# Side-chain swaps in a minibinder against lipoprotein LppV

The target was lipoprotein LppV.

Target sequence: MSNPYRPTDPTHASQAAASLQSLPSLEDTKNQLTAAIATVGQQISAIAPTVAWAWRDDESRSSGCPPPYEQSGGQEILLANYVSDVPIPDEQWKQAYDIAAKAANALGATAVTVFKDAPNNHDVQFSSETGTTLRFGSQKAALLSGGTGCRLPASKH

Starting binder sequence: MLTSKELRKLAENDIEALQEYKDMYLEERRSEFPEELETAEKVVGKMTKMQLKHFLYDYVELNYL

Here is the predicted structure of the unmutated complex.
């Protein structure tokens, strides 16, 4: 994503790095997302009792952030997946979507990207202006996953 | 059809193959959901390598388990 042949603008890089100071730390953001995802899963299971969630797979942590944050010391975490081997029945999809959207909005992730929206086949992503994401889908399985966006590790906050 | 294991192995070791799989995903979506394609292409096109690996891994988990 970086372009090493573009002139570096120290003022823009400094402003970008300063903006991260006003956001929660990387670790706090991850904890907020983890808690939000767990809560969404619980609320969905309450309306669709066949849906049972487990954390699966590994999280990933970047070594840095893309421009304009590449000199900031920020990183991004993509969380482990929260997965149900039983998908959300279509009768409950709208209610489940509203639960996830409410949680995403509380995280500031108000923009919606729809990847799939067909009977028994749904895949959406909520995103914020600061890079926080919540992905929510259901087809063969149901899935919740999140990304922090670029944030400063607590040691650099 | 790739399994989640095969996709994970591919994504770890071959950025060109990862890009090729992204293109296949977008082509498949083009045939199913054409009205929202422009927004999805824009979002996927801005992903870092790490983000794209997770996006495609999640896609496989949703659709092929």
């Amino acid at each position: 994503m970086s372009n090493p042949y573009r002139p570096t603008d120290p003022t823009h890089a400094s402003q970008a790095a300063a903006s991260l100071q006003s956001l929660p730390s990387l670790e706090d953001t991850k904890n907020q997302l983890t808690a939000a995802i767990a809560t969404v899963g619980q609320q969905i299971s309450a309306i669709a009792p066949t849906v049972a969630w487990a954390w699966r797979d590994d999280e990933s942590r970047s070594s840095g952030c893309p421009p304009p944050y590449e000199q900031s010391g920020g990183q991004e975490i993509l969380l482990a997946n929260y997965v149900s081997d039983v998908p959300i029945p279509d009768e409950q999809w709208k209610q489940a979507y509203d639960i996830a959207a409410k949680a995403a909005n509380a995280l500031g992730a108000t923009a919606v990207t729809v990847f799939k929206d067909a009977p028994n086949n749904h895949d959406v992503q909520f995103s914020s202006e600061t890079g926080t994401t919540l992905r929510f889908g259901s087809q063969k399985a149901a899935l919740l996953s999140g990304g922090t966006g670029c944030r400063l590790p607590a040691s650099k906050h | 059809m790739l399994t989640s294991k095969e996709l994970r192995k591919l994504a770890e070791n071959d950025i060109e193959a990862l890009q090729e799989y992204k293109d296949m995903y977008l082509e498949e979506r083009r045939s199913e959901f054409p009205e929202e394609l422009e927004t999805a292409e824009k979002v996927v096109g801005k992903m870092t390598k790490m983000q794209l690996k997770h996006f495609l891994y999640d896609y496989v988990e949703l659709n092929y388990l």

All structures and effects on binding described here were estimates from a prediction model, and none was measured.

## 1. Glutamate 36 to alanine

The starting binder was the first reference, the best design so far against which a mutant was compared. Its Glu36, in helix 3, rested against target Val114. The prediction was that a swap to alanine might leave the binder about equally potent, and the reference stood. Ala36 had no lasting contact with the target, which suggested that the glutamate's contact was dispensable.

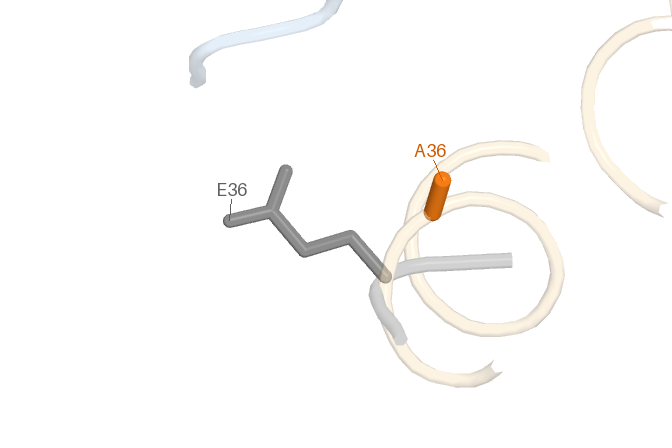
Glutamate 36 to alanine, with the old binder laid onto the new pose, the old side chain gray and the new one orange; target residues, blue in other close-ups, were too distant to draw. In every panel, a dashed line is a polar contact in that particular model; the discussion ignores those that don't recur across predictions.

## 2. Glutamine 51 to glutamate

Binder Gln51, in helix 4, hydrogen-bonded to target Glu76. Introducing glutamate was predicted to lower binding, and the swap was dropped. The mutant could not be placed reliably on the target. Glutamate lacks the amide's hydrogen-bond donor and would probably have been repelled by Glu76.

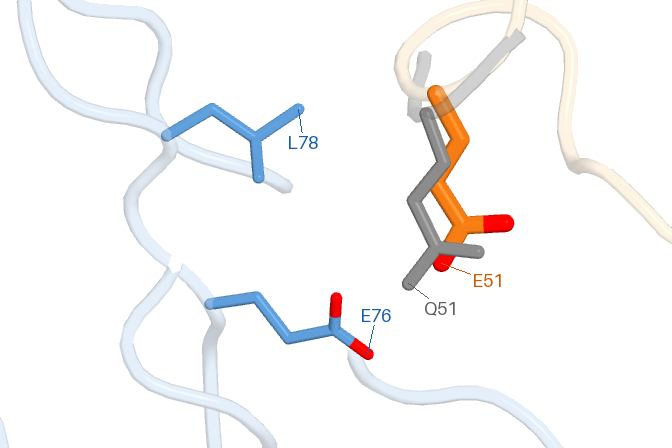
Glutamine 51 to glutamate, with target Glu76 and Leu78.

## 3. Lysine 46 to phenylalanine

Lys46, in the binder's helix 3, had no stable contact with the target. The phenylalanine mutant's predicted binding was judged worse than the reference's, and it was set aside. Its binding position was uncertain, and the contacts offered no explanation.

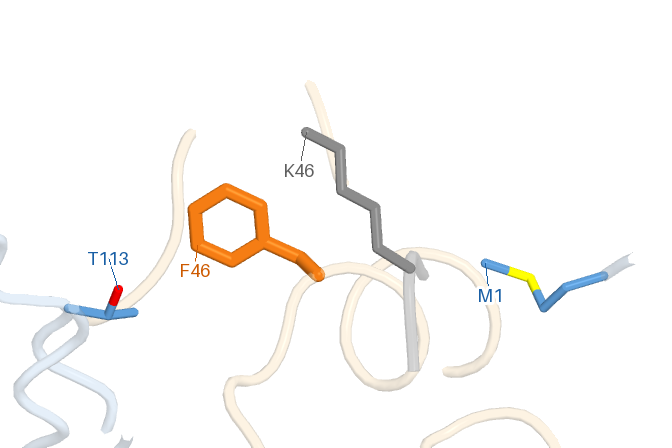
Lysine 46 to phenylalanine, laid onto the reference's pose, with target Met1 and Thr113.

## 4. Leucine 62 to isoleucine

Near the end of helix 4, binder Leu62 lay against target Asp123, Gly137, Ser138, Ala142 and Leu143, and its backbone hydrogen-bonded to those of Lys140 and Ala141. The model suggested that isoleucine left affinity higher than before, and this mutant became the reference.

Ile62 kept the backbone bonds but traded target Asp123 and Ala142 for Gln139, while binder Glu36 left target Val114. The β-branched side chain may have fitted this patch better in this particular design.

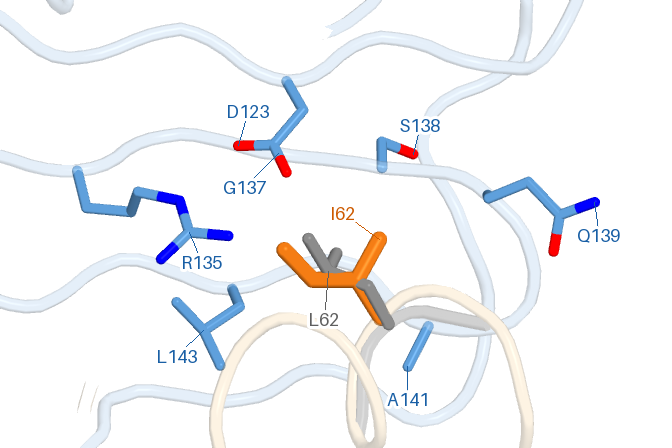
Leucine 62 to isoleucine, with target Asp123, Gly137, Ser138, Gln139 and Leu143.

## 5. Histidine 54 to tyrosine

Binder His54, in helix 4, sat against target Leu78. Tyrosine was modeled in its place and appeared to impair binding severely, so histidine stayed. No dependable pose emerged, possibly because the longer side chain had no room between the helix and the target.

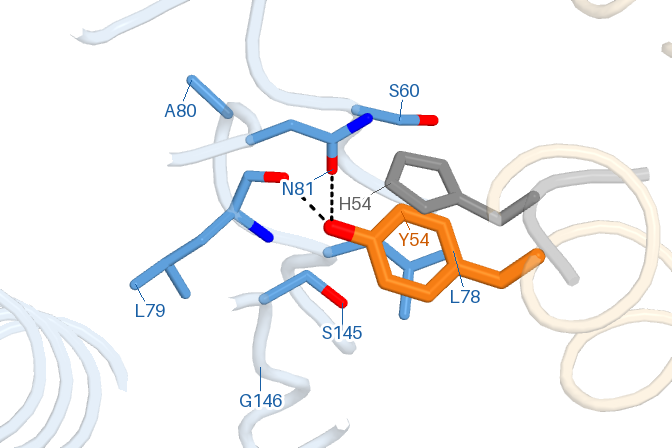
Histidine 54 to tyrosine, with target Ser60, Leu78, Leu79, Asn81 and Ser145.

## 6. Tyrosine 57 to valine

Binder Tyr57, in helix 4, leaned on target Asp57 and hydrogen-bonded to it. In the model, valine seemed to render the binder about as potent as the reference, which was retained. Val57 made no steady contact, while binder Tyr59 came against target Lys116. The bond to Asp57 apparently added little.

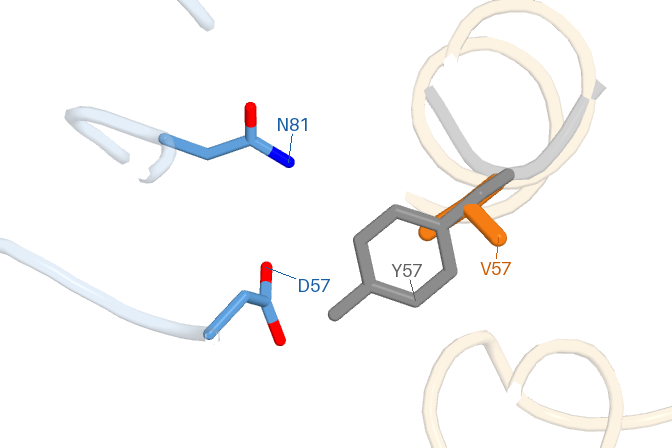
Tyrosine 57 to valine, with target Asp57 and Asn81.

## 7. Tyrosine 57 to valine and aspartate 58 to glutamine

This mutant again replaced binder Tyr57, the partner of target Asp57, and also changed its neighbor. Binder Asp58 had hydrogen-bonded to target Asn81 and Ser145, formed a salt bridge with Arg135 and touched Leu143. Introducing valine and glutamine together was predicted to raise binding, and both were carried forward.

Gln58 hydrogen-bonded to target Asn81, Arg135 and Ser145 and lay against Arg135 and Leu143, while Val57 only grazed the surface. Binder Arg8 gained a salt bridge to target Asp57. Binder Phe55 lost a backbone bond to Arg135, and binder Glu61 lost its contacts with target Arg56 and Leu143. Since valine alone had been neutral, the gain probably needed glutamine, whose longer side chain can both donate and accept hydrogen bonds.

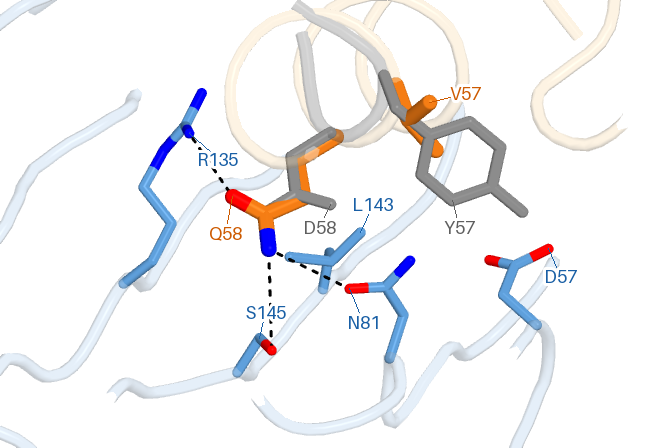
Tyrosine 57 to valine and aspartate 58 to glutamine, with target Asp57, Asn81, Arg135, Leu143 and Ser145.

## 8. Glutamine 58 to histidine

Binder Gln58 linked target Asn81, Arg135 and Ser145. When histidine was examined here, predicted binding was diminished, and glutamine stayed. His58 kept the packing and the bond to Asn81 but lost the bonds to Arg135 and Ser145. A rigid ring probably could not reach all the partners of the flexible amide.

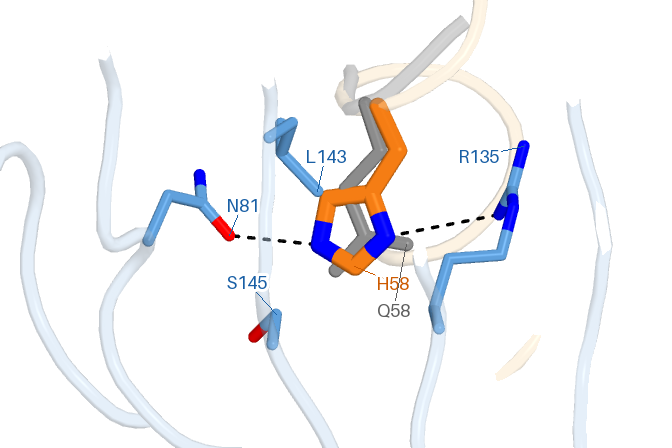
Glutamine 58 to histidine, with target Asn81, Arg135, Leu143 and Ser145.

## 9. Valine 43 to histidine

Binder Val43, in helix 3, touched target Thr113 and Phe115. The histidine mutant's computed binding was judged roughly equivalent, and the reference was unchanged. His43 kept only Phe115, and binder His54 gained a hydrogen bond to target Ser145. The position seemed able to take a larger, more polar residue.

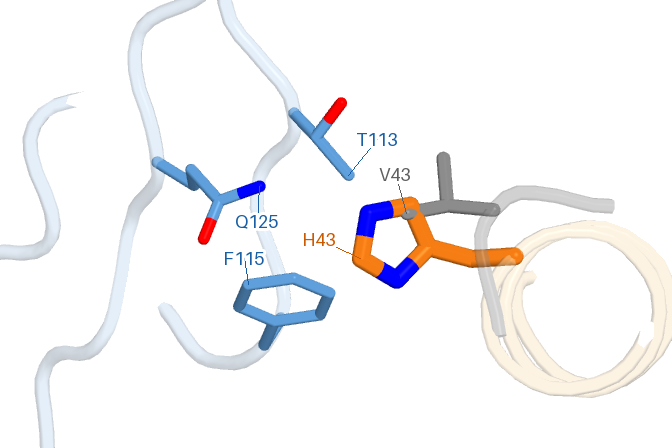
Valine 43 to histidine, with target Thr113, Phe115 and Gln125.

## 10. Isoleucine 62 to leucine

Binder Ile62 lay against target Gly137, Ser138, Gln139 and Leu143. The model suggested that returning to leucine left affinity about where it was, so isoleucine remained. Leu62 exchanged target Gln139 for Ala142 and lost the backbone bond to Ala141, while binder His54 bonded to target Ser145. Isoleucine's earlier advantage apparently depended on the surrounding sequence.

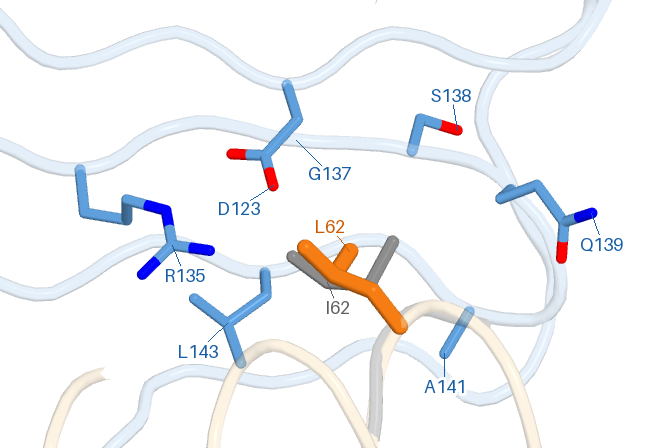
Isoleucine 62 to leucine, with target Gly137, Ser138, Gln139, Ala141 and Leu143.

## 11. Arginine 8 to lysine

Binder Arg8, in helix 1, formed a salt bridge with target Asp57. Lysine was modeled here and appeared to leave binding essentially unaffected, and arginine was kept. Lys8 only brushed Asp57, so either the bridge mattered little or a nearby positive charge was enough.

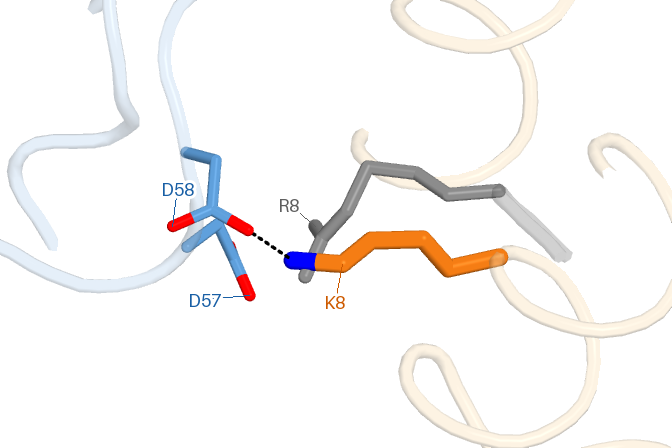
Arginine 8 to lysine, with target Asp57 and Asp58.

## 12. Glutamate 61 to isoleucine

Binder Glu61, in helix 4, sat near the like charge of target Asp57. The prediction was that isoleucine might render the binder about equally potent, and it was not adopted. Ile61 removed the repulsion and settled against target Asn81, Val83 and Leu143. The contacts did not explain why this brought no gain.

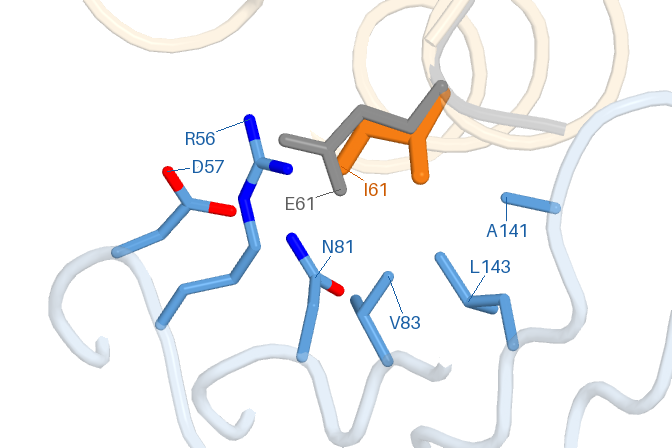
Glutamate 61 to isoleucine, with target Arg56, Asp57, Asn81, Val83 and Leu143.

## 13. Tyrosine 59 to tryptophan

Binder Tyr59, in helix 4, made only glancing contact with target Lys116 and Arg135. Introducing tryptophan was predicted to raise binding, and the mutant became the reference. Trp59 touched the same residues just as lightly, so the contacts left the gain unexplained.

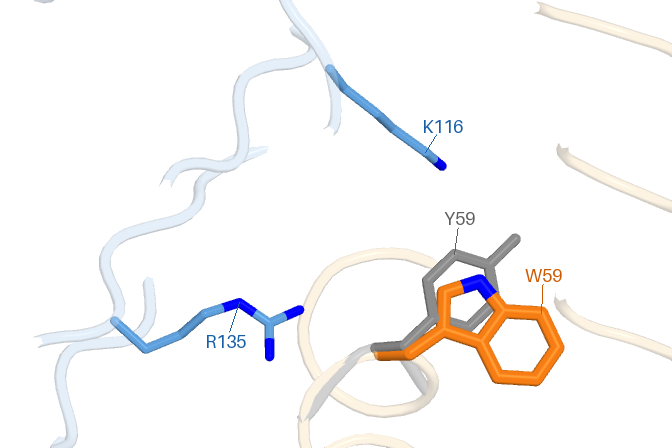
Tyrosine 59 to tryptophan, with target Lys116 and Arg135.

## 14. Arginine 29 to methionine

Binder Arg29, in helix 2, lay on target Phe115 and hydrogen-bonded to its backbone. Methionine was examined in its place, and predicted binding was greatly enhanced. The swap joined the reference.

Met29 gave up the hydrogen bond and nestled against target Phe115 and Lys116. Binder Glu36 also reached Phe115, and binder Asn63 bonded to target Asn121. A flexible, nonpolar side chain probably suited the aromatic ring and the lysine's hydrocarbon stem, and it removed a positive charge from beside Lys116.

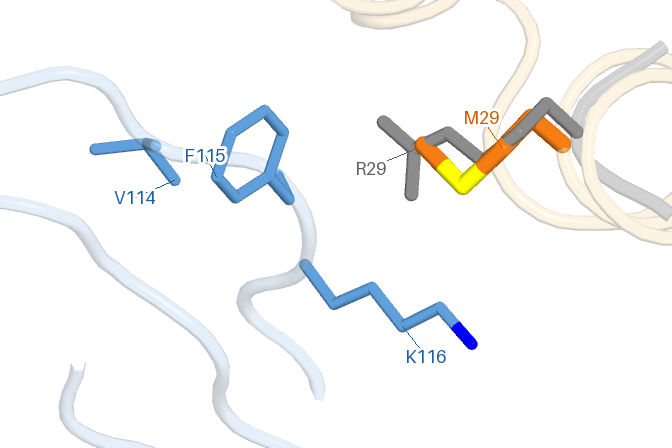
Arginine 29 to methionine, with target Val114, Phe115 and Lys116.

## 15. Methionine 29 to glutamate

Binder Met29 covered target Phe115 and Lys116. The model suggested that glutamate left affinity far lower than before, and methionine stayed. Glu29 hardly reached either residue, and binder His54 and Asn63 lost hydrogen bonds to the target. With both arginine and glutamate far behind methionine, the site seemed to favor nonpolar packing over either charge.

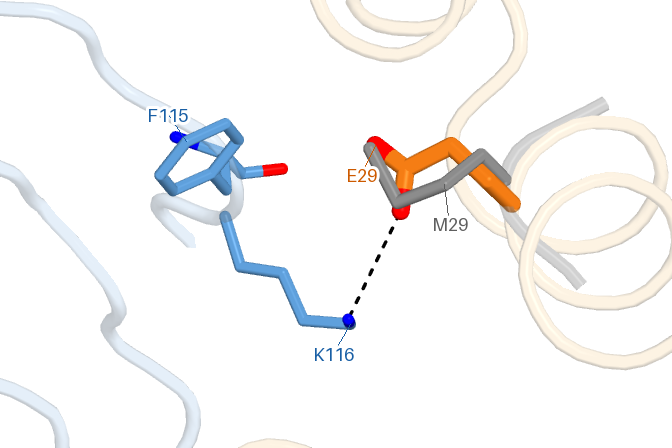
Methionine 29 to glutamate, with target Phe115 and Lys116.

## 16. Glutamate 36 to lysine

Binder Glu36 now rested on target Phe115. A charge reversal to lysine was modeled and appeared to leave binding much the same, so the reference stood. Lys36 touched target Val114 instead. As with alanine earlier, the side chain here seemed to matter little.

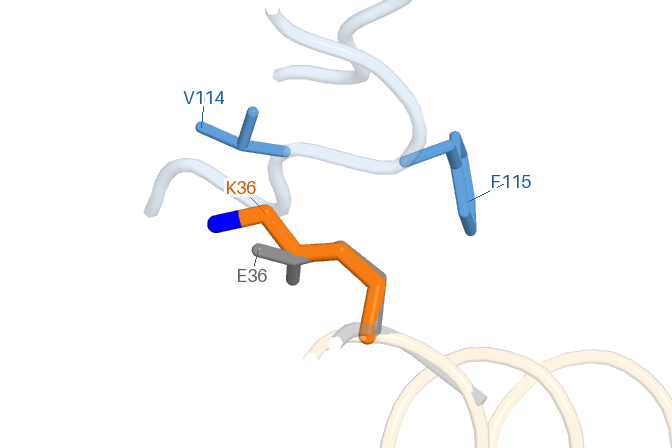
Glutamate 36 to lysine, with target Val114 and Phe115.

## 17. Asparagine 63 to threonine

Binder Asn63, in helix 4, hydrogen-bonded to target Lys116, Asn121 and Gln139. Threonine was predicted to leave the binder about as potent as the reference and was not taken up. Thr63 kept only the bond to Gln139. New packing of binder Phe33 on target Asn121, and of binder Ile62 on Gln139, may have compensated.

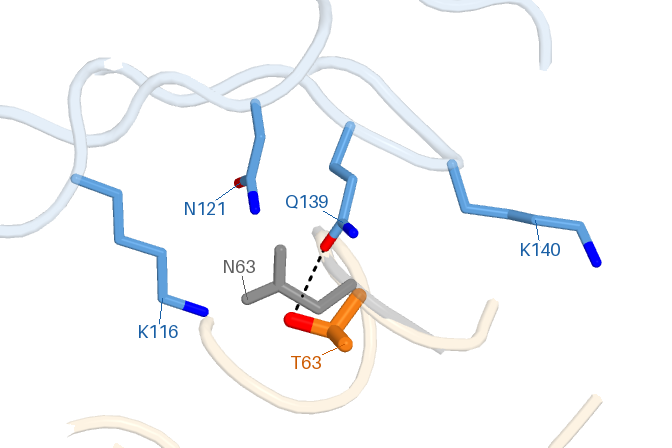
Asparagine 63 to threonine, with target Lys116, Asn121, Gln139 and Lys140.

## 18. Lysine 53 to isoleucine

Binder Lys53, in helix 4, made no persistent contact with the target. Introducing isoleucine was predicted to raise binding, and this mutant became the reference.

Ile53 also stayed clear of the target. Binder Arg8 gained a hydrogen bond to target Ser60, and binder Glu61 moved from target Asp57 into a salt bridge with Arg56, though close to the negative Asp85. The effect was presumably indirect, perhaps through the packing of the binder's own helices.

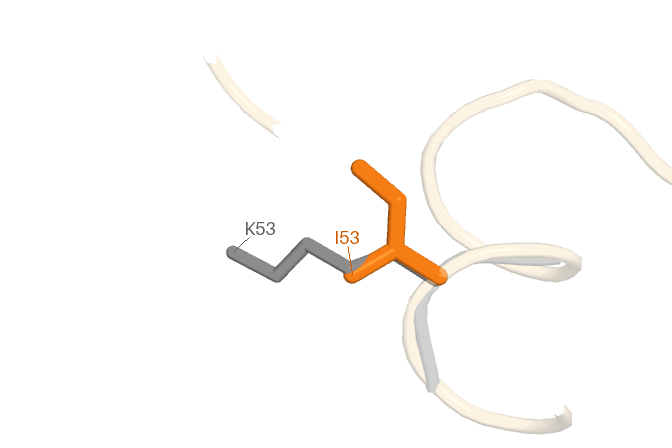
Lysine 53 to isoleucine, with no target residue near enough to draw.

## 19. Phenylalanine 55 to glutamate

Binder Phe55, in helix 4, pressed against target Phe115 and Arg135. The glutamate mutant's predicted binding was judged far worse, and it was discarded. The model found no convincing placement for it. Any attraction to Arg135 probably could not replace the ring's packing or offset burying a charge beside Phe115.

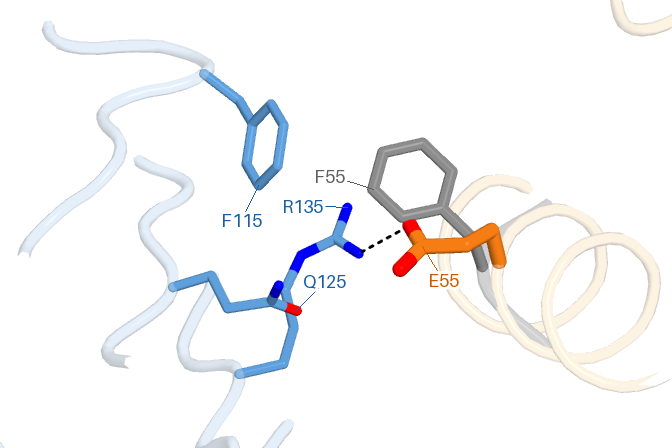
Phenylalanine 55 to glutamate, with target Phe115, Gln125 and Arg135.

## The final design and what LppV wants from a binder

Mutant 18 was the best overall, with predicted binding far better than the starting binder's. It carried Met29, Ile53, Val57, Gln58, Trp59 and Ile62.

Final binder sequence: MLTSKELRKLAENDIEALQEYKDMYLEEMRSEFPEELETAEKVVGKMTKMQLIHFLVQWVEINYL

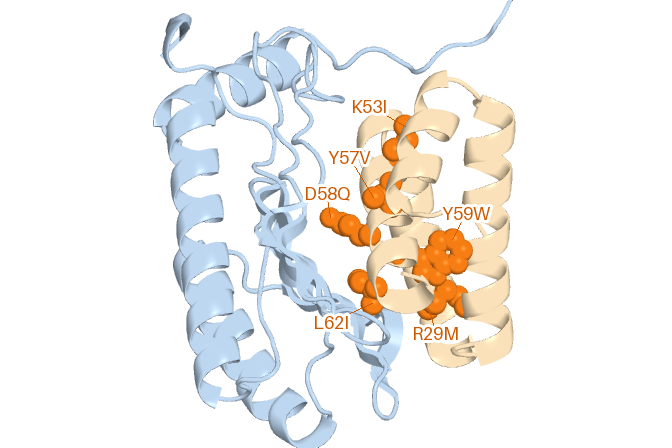
The final complex, with the target pale blue, the binder pale orange and the side chains that differ from the start as orange spheres.

The predictions favored nonpolar cover for target Phe115, from methionine at binder position 29 and phenylalanine at 55. Along helix 4, they favored neutral amides at the polar sites: Gln51 for target Glu76, and Gln58 for target Asn81, Arg135 and Ser145. They also favored binder His54 against target Leu78. Isoleucine or leucine at binder position 62 fitted beside target Gly137 and Leu143, with backbone bonding to the loop around Lys140. Binder Trp59 and Ile53 improved predicted binding with little or no direct contact.

The predictions argued against a charge at binder position 29, glutamate at 51 or 55, tyrosine at 54, histidine at 58 and phenylalanine at 46. Binder positions 8, 36, 43, 57, 61 and 63 tolerated the swaps tried and appeared to offer the most freedom.